The target is a class IV aminotransferase from Actinomycetota.

Target sequence: MSVLGDFYRLEDGELTPVIESFAEVQLKVADSWLVDEGRVRSFDAHLERFGSWVVSEDSRQQQYLPGYFAEIRRILPRVGRWFPRMEYHAEQPADLRLYLRLREAPEKVNSLTLWTYPEADPRHNPTVKGPDLSLCQQLRRHANMNGADEAVITDSRGFVAEGALSALVWWRGDVLCSSNDQTKWLASITRDEVFSIANQMGFEVRVENVKPSDLASLPVWALSSLNGIMPVRSWIGVADDLPESSNLDAFLKRLKLLGTQLG

Starting nanobody, numbered sequentially along the chain: QVQLQESGGGLVQPGGSLRLSCAASGFTFSSYVMYWVRQAPEKGLEWVSTIQARSLEAYYKDSVKGRFTVSRDNAKNTLYLQMNSLKPEDAAQYYCAARDQSDDDYELYRGQGTQVTVSS

All structures and binding changes here are computed predictions, not measurements.

## Positions 55 and 106

What happens if the binder takes S to R at position 55 and Y to L at position 106? S55 hydrogen-bonds to target E104. Y106 nestles among the target's F7, F22, V25, H89 and R101, and hydrogen-bonds to its R85 and E87.

Computed binding falls sharply, and the starting design remains the current lead. The candidate cannot be placed reliably on the target. Leucine lacks tyrosine's ring and hydroxyl, and arginine is much longer than serine, so either mutation could be responsible.

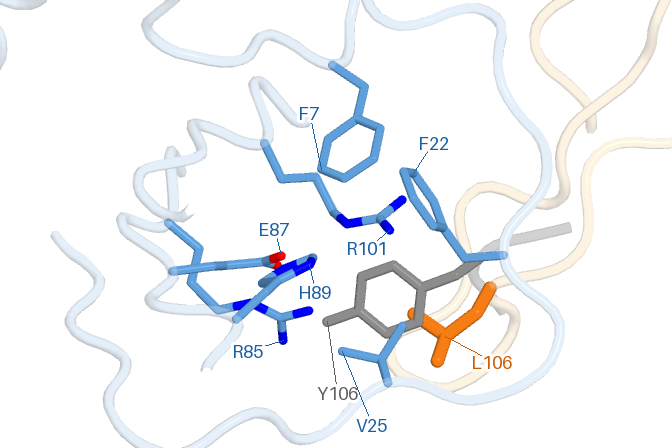
Y to L at position 106, overlaid on the starting pose, with the old side chain gray, the new one orange, and target residues including F7, F22 and E87 blue. These views use one predicted model apiece and draw its polar contacts as dashes; a bond that most other predictions lack is treated as absent in the text.

## Positions 52 and 102

How does the binder respond to two aromatic rings, Q to F at position 52 and S to W at position 102? Q52 rests against target W82 and E104, while S102 only grazes target R101.

The pair is predicted to strengthen binding, and this candidate becomes the current lead. F52 keeps both neighbours and adds target D6 and L102. W102 lies along the target's E104, A105 and P106. Binder Q101 gains hydrogen bonds to E104, although binder D103 loses its salt bridges. The rings probably help by covering more surface, but their shares cannot be separated.

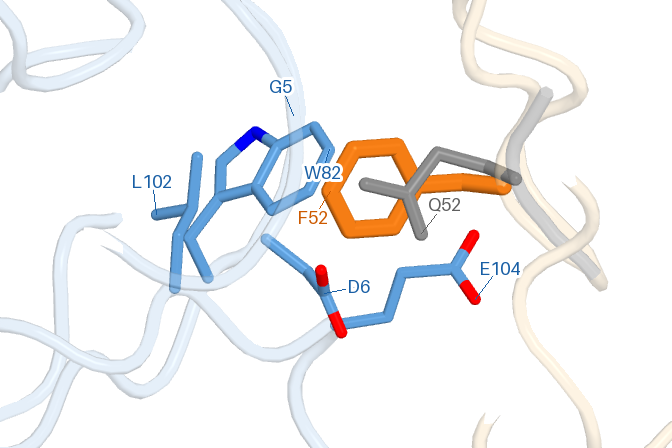
Q to F at position 52, with target D6, W82, L102 and E104.

## Position 99

What does reversing a charge do, with R to E at position 99? Binder R99 forms a salt bridge with target D6, touches F7 and hydrogen-bonds to the V18 backbone, but it also sits near the target's positive R101.

The predicted effect is strongly negative, and no dependable pose emerges. Glutamate would face D6 with a like charge and could not donate the bond to V18. That seems to outweigh any relief from repulsion by R101.

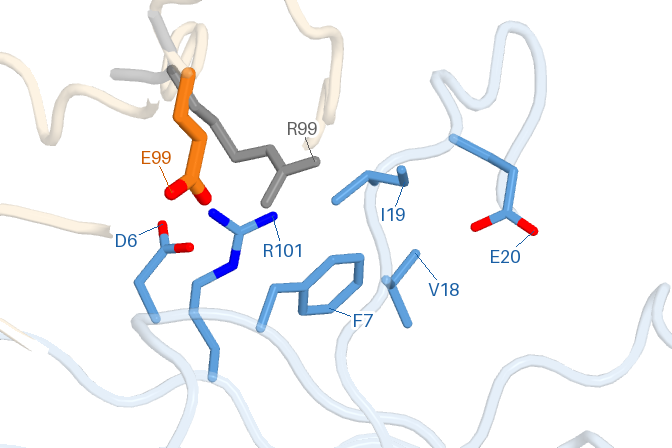
R to E at position 99, overlaid on the current lead's pose, with target D6, F7, V18 and R101.

## Positions 101 and 106

What about Q to S at position 101 together with Y to R at position 106? Binder Q101 hydrogen-bonds to the side chain and backbone of target E104, and Y106 fills the site around target F7, F22, V25 and E87.

This candidate is predicted to weaken binding. S101 only brushes target R103. R106 keeps its contact and backbone bond with F22 but gives up tyrosine's other partners. Serine may be too short, and arginine a poor substitute for a flat ring in a partly hydrophobic site.

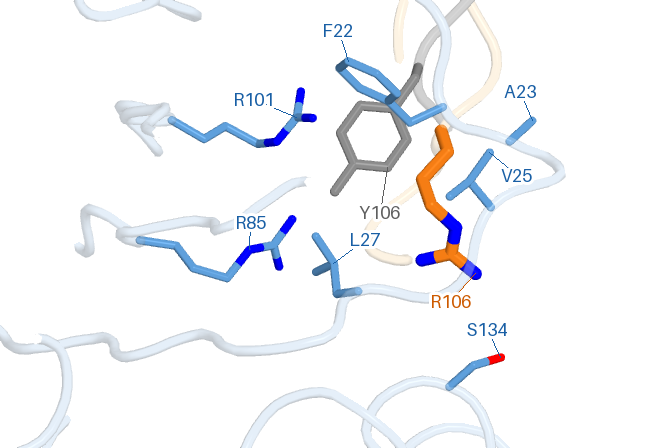
Y to R at position 106, with target F22, V25, R85 and R101.

## Positions 52 and 59

Does it matter which ring carries a hydroxyl, given F to Y at position 52 and Y to F at position 59? Binder F52 contacts target D6, W82, L102 and E104, while Y59 touches target V3.

Computed binding is about unchanged, so the current lead stays. Y52 adds hydrogen bonds to the target backbone at G5 and L102, and F59 also reaches target L4 and W82. The added contacts bring no clear advantage, perhaps because the new bonds only repay the cost of taking a hydroxyl out of water.

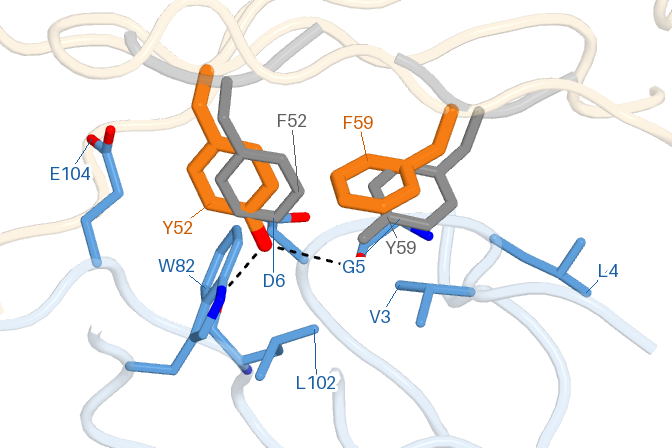
F to Y at position 52 and Y to F at position 59, with target V3, G5, W82 and L102.

## Positions 52 and 53

How do branched side chains fare, with F to I at position 52 and A to L at position 53? Binder F52 spans target D6, W82, L102 and E104, and the A53 backbone hydrogen-bonds to E104.

The result is a large predicted loss. I52 touches only W82, and L53 leans on E104 without the backbone bond. Binder R99 loses its salt bridge, and binder Q101 its bonds to E104. Hydrophobicity alone appears insufficient here: isoleucine may underfill the ring's space, or leucine may crowd its neighbours.

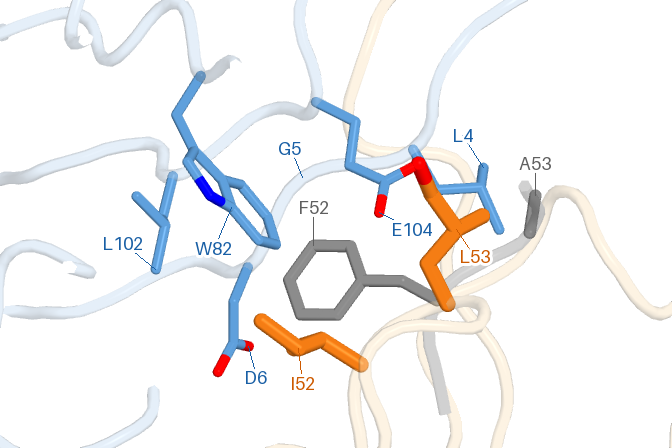
F to I at position 52 and A to L at position 53, with target D6, W82, L102 and E104.

## Position 53

What follows from A to P at position 53 alone? The binder's alanine hydrogen-bonds to target E104 through its backbone, and proline has no amide hydrogen to donate.

Computed binding goes up, and P53 joins the current lead. Proline sits against E104 in place of the bond, and binder W102 picks up target F83. A plausible reason is that proline stiffens the CDR2 loop in a shape that suits the target, which can be worth more than a hydrogen bond.

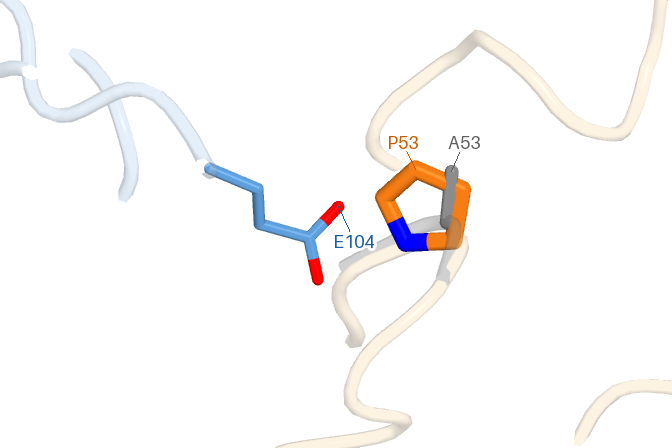
A to P at position 53, beside target E104.

## Positions 53 and 101

Where does P to A at position 53, combined with Q to S at position 101, leave the binder? P53 touches target E104, while Q101 hydrogen-bonds to E104 and lies against target R103.

The predicted effect is negative. A53 recovers its backbone bond, and S101 turns to target D6 and R101, leaving E104. Alanine already ranks below proline here, so removing the proline may explain the decline, and serine's own cost remains uncertain.

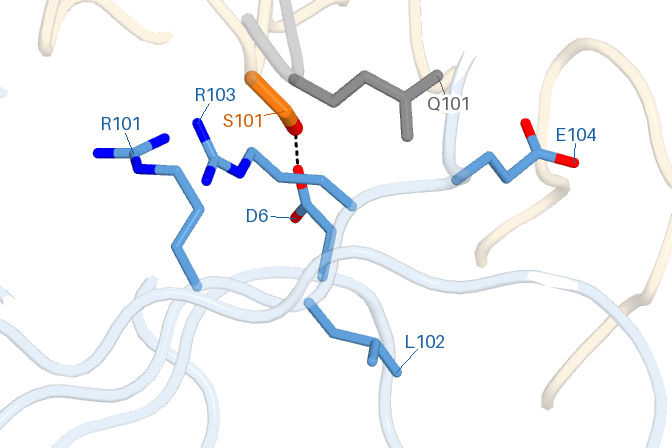
Q to S at position 101, with target D6, R101, R103 and E104.

## Positions 101 and 108

What should we expect from Q to D at position 101 and L to N at position 108? Binder Q101 engages target R103 and E104. L108 rests on target I19, with a backbone bond to target S21.

Predicted binding drops steeply, leaving no trustworthy pose to inspect. Aspartate would bring a negative charge near E104, and asparagine would put a polar group against hydrophobic I19. Either mismatch could account for the outcome.

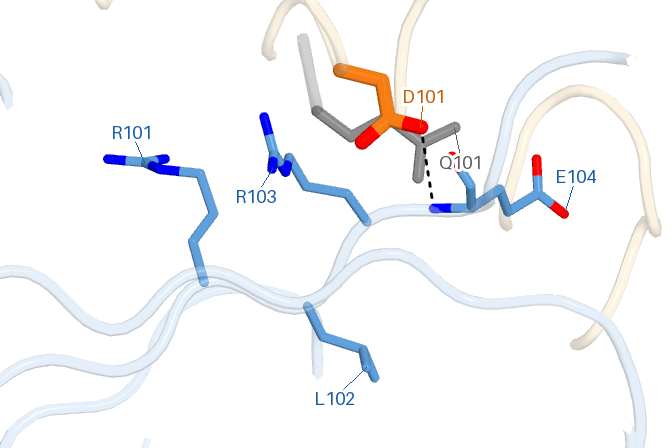
Q to D at position 101, with target R101, R103 and E104.

## Positions 33 and 104

How does a more positive binder behave, with V to R at position 33 and D to Y at position 104? V33 touches target D6, and binder D104 forms a salt bridge with target R85.

These mutations are predicted to weaken binding greatly, and the candidate's placement is uncertain. Arginine near D6 sounds attractive, but it may not fit where a small valine sits. Tyrosine also removes the charge that pairs with R85, so the cause cannot be assigned to one site.

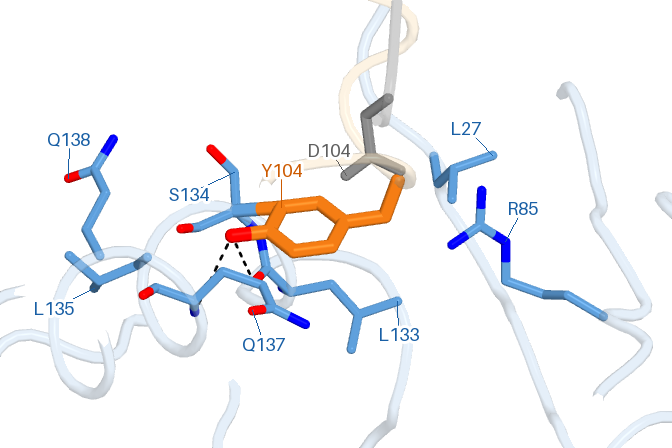
D to Y at position 104, with target L27, R85, S134 and Q137.

## Positions 52 and 53 again

What comes of pairing F to Y at position 52 with P to K at position 53? Binder F52 now touches target G5, D6, W82, L102 and E104, and P53 also meets E104.

A large predicted loss follows, with no reliable pose. Since tyrosine is tolerated at 52 in an earlier candidate, lysine is the likelier cause. Its charge could complement E104, but its length and the loss of proline's rigidity may matter more.

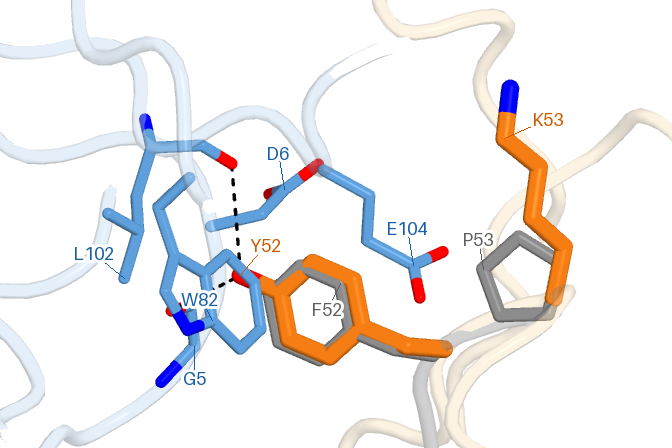
F to Y at position 52 and P to K at position 53, with target D6, W82 and E104.

## Positions 99 and 102

What is the effect of R to Y at position 99 with W to Q at position 102? Binder R99 pairs with target D6, touches F7 and bonds to the V18 and E20 backbones. W102 covers target F83, R103, A105 and P106.

Computed binding goes far down, and the complex has no well-defined arrangement. Tyrosine cannot form the salt bridge, and glutamate's neutral relative glutamine offers much less nonpolar surface than tryptophan. Both changes may contribute.

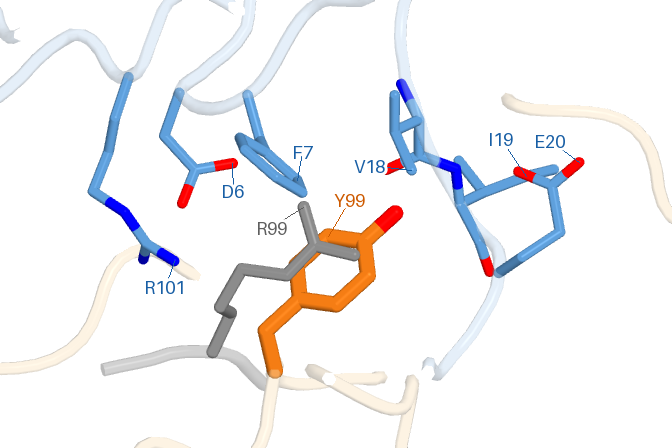
R to Y at position 99, overlaid on the current lead's pose, with target D6, F7, V18 and E20.

## Position 53 again

How does P to V at position 53 compare? The binder's proline lies against target E104, and valine is similar in size but leaves the backbone amide free.

Predicted binding holds about level, and the current lead keeps proline. V53 restores the backbone bond to E104, and binder Y35, W47 and T50 gain bonds to the target backbone, while F52 loses target L102. These shifts may cancel out. Valine's branching also restricts the backbone, perhaps imitating proline.

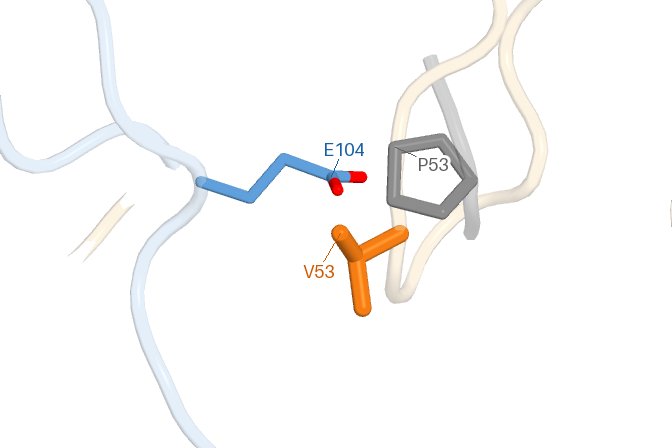
P to V at position 53, beside target E104.

## Positions 52 and 55

What do two arginines do near acidic target residues, through F to R at position 52 and S to R at position 55? Binder F52 sits among target G5, D6, W82, L102 and E104, and S55 hydrogen-bonds to E104 through both backbone and side chain.

The predicted effect is heavily negative. R52 touches D6 and W82, and R55 touches W82 and E104, yet neither makes a salt bridge. Serine's bonds disappear, as does binder R54's backbone bond to E104. That glutamate apparently prefers a close-fitting cradle of hydrogen bonds to extra positive charge nearby.

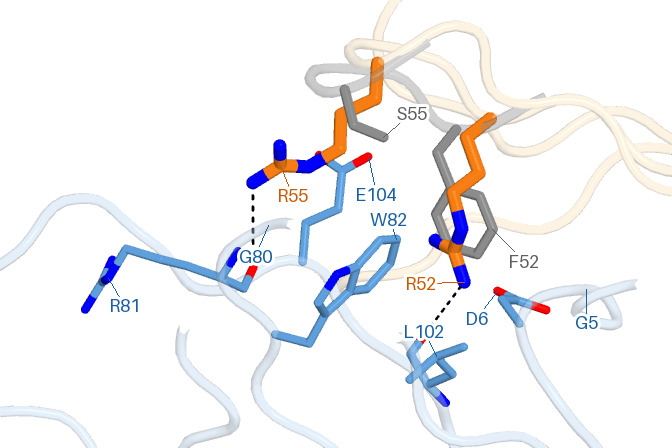
F to R at position 52 and S to R at position 55, with target D6, W82 and E104.

## Position 99 again

What if the binder takes a hydrophobic mutation, R to I at position 99? The arginine lies against target F7, besides bonding to target D6 and the V18 and E20 backbones.

This is predicted to weaken binding severely, and no convincing pose is found. Isoleucine might still touch F7, but its side chain supplies none of the polar bonds. Together with the glutamate and tyrosine candidates, this suggests that the site depends on arginine's reach, charge and hydrogen-bond donors.

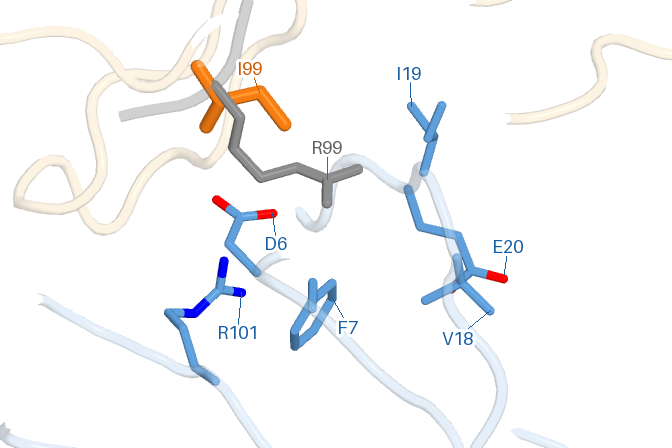
R to I at position 99, overlaid on the current lead's pose, with target D6, F7, V18 and E20.

## Positions 52 and 102 again

How do charges compare with rings, given F to R at position 52 and W to D at position 102? Binder F52 occupies the patch around target D6, W82 and L102, and W102 contacts target F83, R103, A105 and P106.

Computed binding goes down. R52 retains W82 and L102 and bonds to the target's G5 backbone, but D102 finds no lasting partner. Binder R54 also loses bonds to target E104 and A105. Reduced surface coverage is a likely reason, consistent with the predicted gain when both rings are introduced.

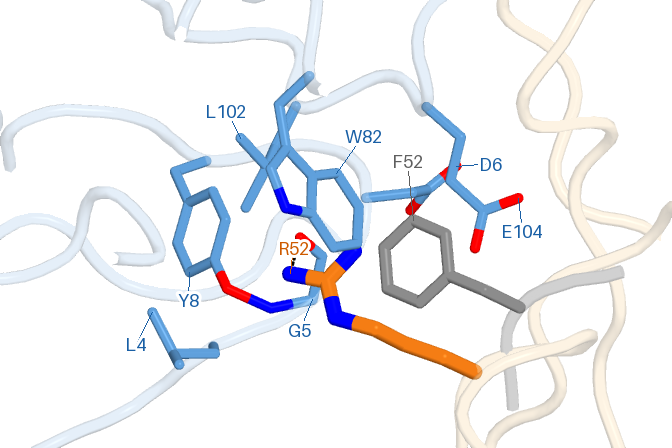
F to R at position 52, with target G5, D6, W82 and L102.

## Positions 35 and 57

What do two smaller side chains bring, with Y to H at position 35 and E to A at position 57? Binder Y35 hydrogen-bonds to target D6, and E57 rests against target W82.

They bring a large predicted gain, and both enter the current lead. H35 keeps the bond to D6 and also fits against target G5 and D6, while A57 still touches W82. Binder W47 and T50 gain contacts with G5. Histidine may let this target loop settle closer, and alanine may spare the cost of burying a charge beside W82. Neither mutation is tested alone.

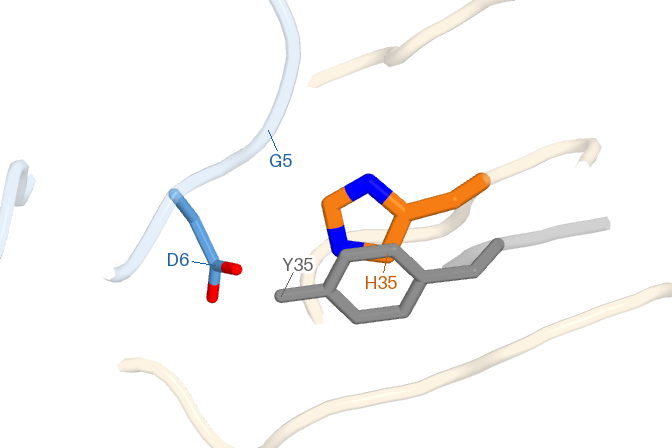
Y to H at position 35, with target G5 and D6.

## What the target asks of a binder

This candidate is the best overall, with predicted binding far stronger than at the start. It carries Y to H at position 35, Q to F at position 52, A to P at position 53, E to A at position 57 and S to W at position 102.

Final sequence: QVQLQESGGGLVQPGGSLRLSCAASGFTFSSYVMHWVRQAPEKGLEWVSTIFPRSLAAYYKDSVKGRFTVSRDNAKNTLYLQMNSLKPEDAAQYYCAARDQWDDDYELYRGQGTQVTVSS

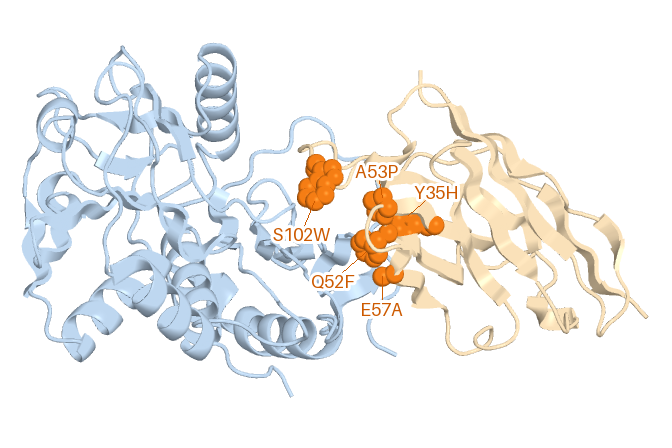
The whole final complex, with the target pale blue, the binder pale orange, and side chains that differ from the start as orange spheres.

The predictions favor a binder that grips both the target's G5–D6 loop and the stretch around its E104. At D6, that means arginine at binder position 99, the clearest single requirement, supported by a small V33 and by H35, whose benefit appears together with A57. Around E104, they favor a compact proline or valine at 53 and hydrogen-bonding side chains such as S55 and Q101.

They also favor aromatic rings in the binder: phenylalanine or tyrosine at 52 against target W82, tryptophan at 102 against target P106, and tyrosine at 106 among target F7, F22 and E87. Binder D104 near target R85 and binder L108 on target I19 look worth keeping, although these preferences, like those for the rings, rest on paired mutations. The changes to avoid, by these predictions, are replacing R99, trading the rings for aliphatic or charged groups, and putting long side chains at 33, 53 or 55 merely because an opposite charge lies nearby.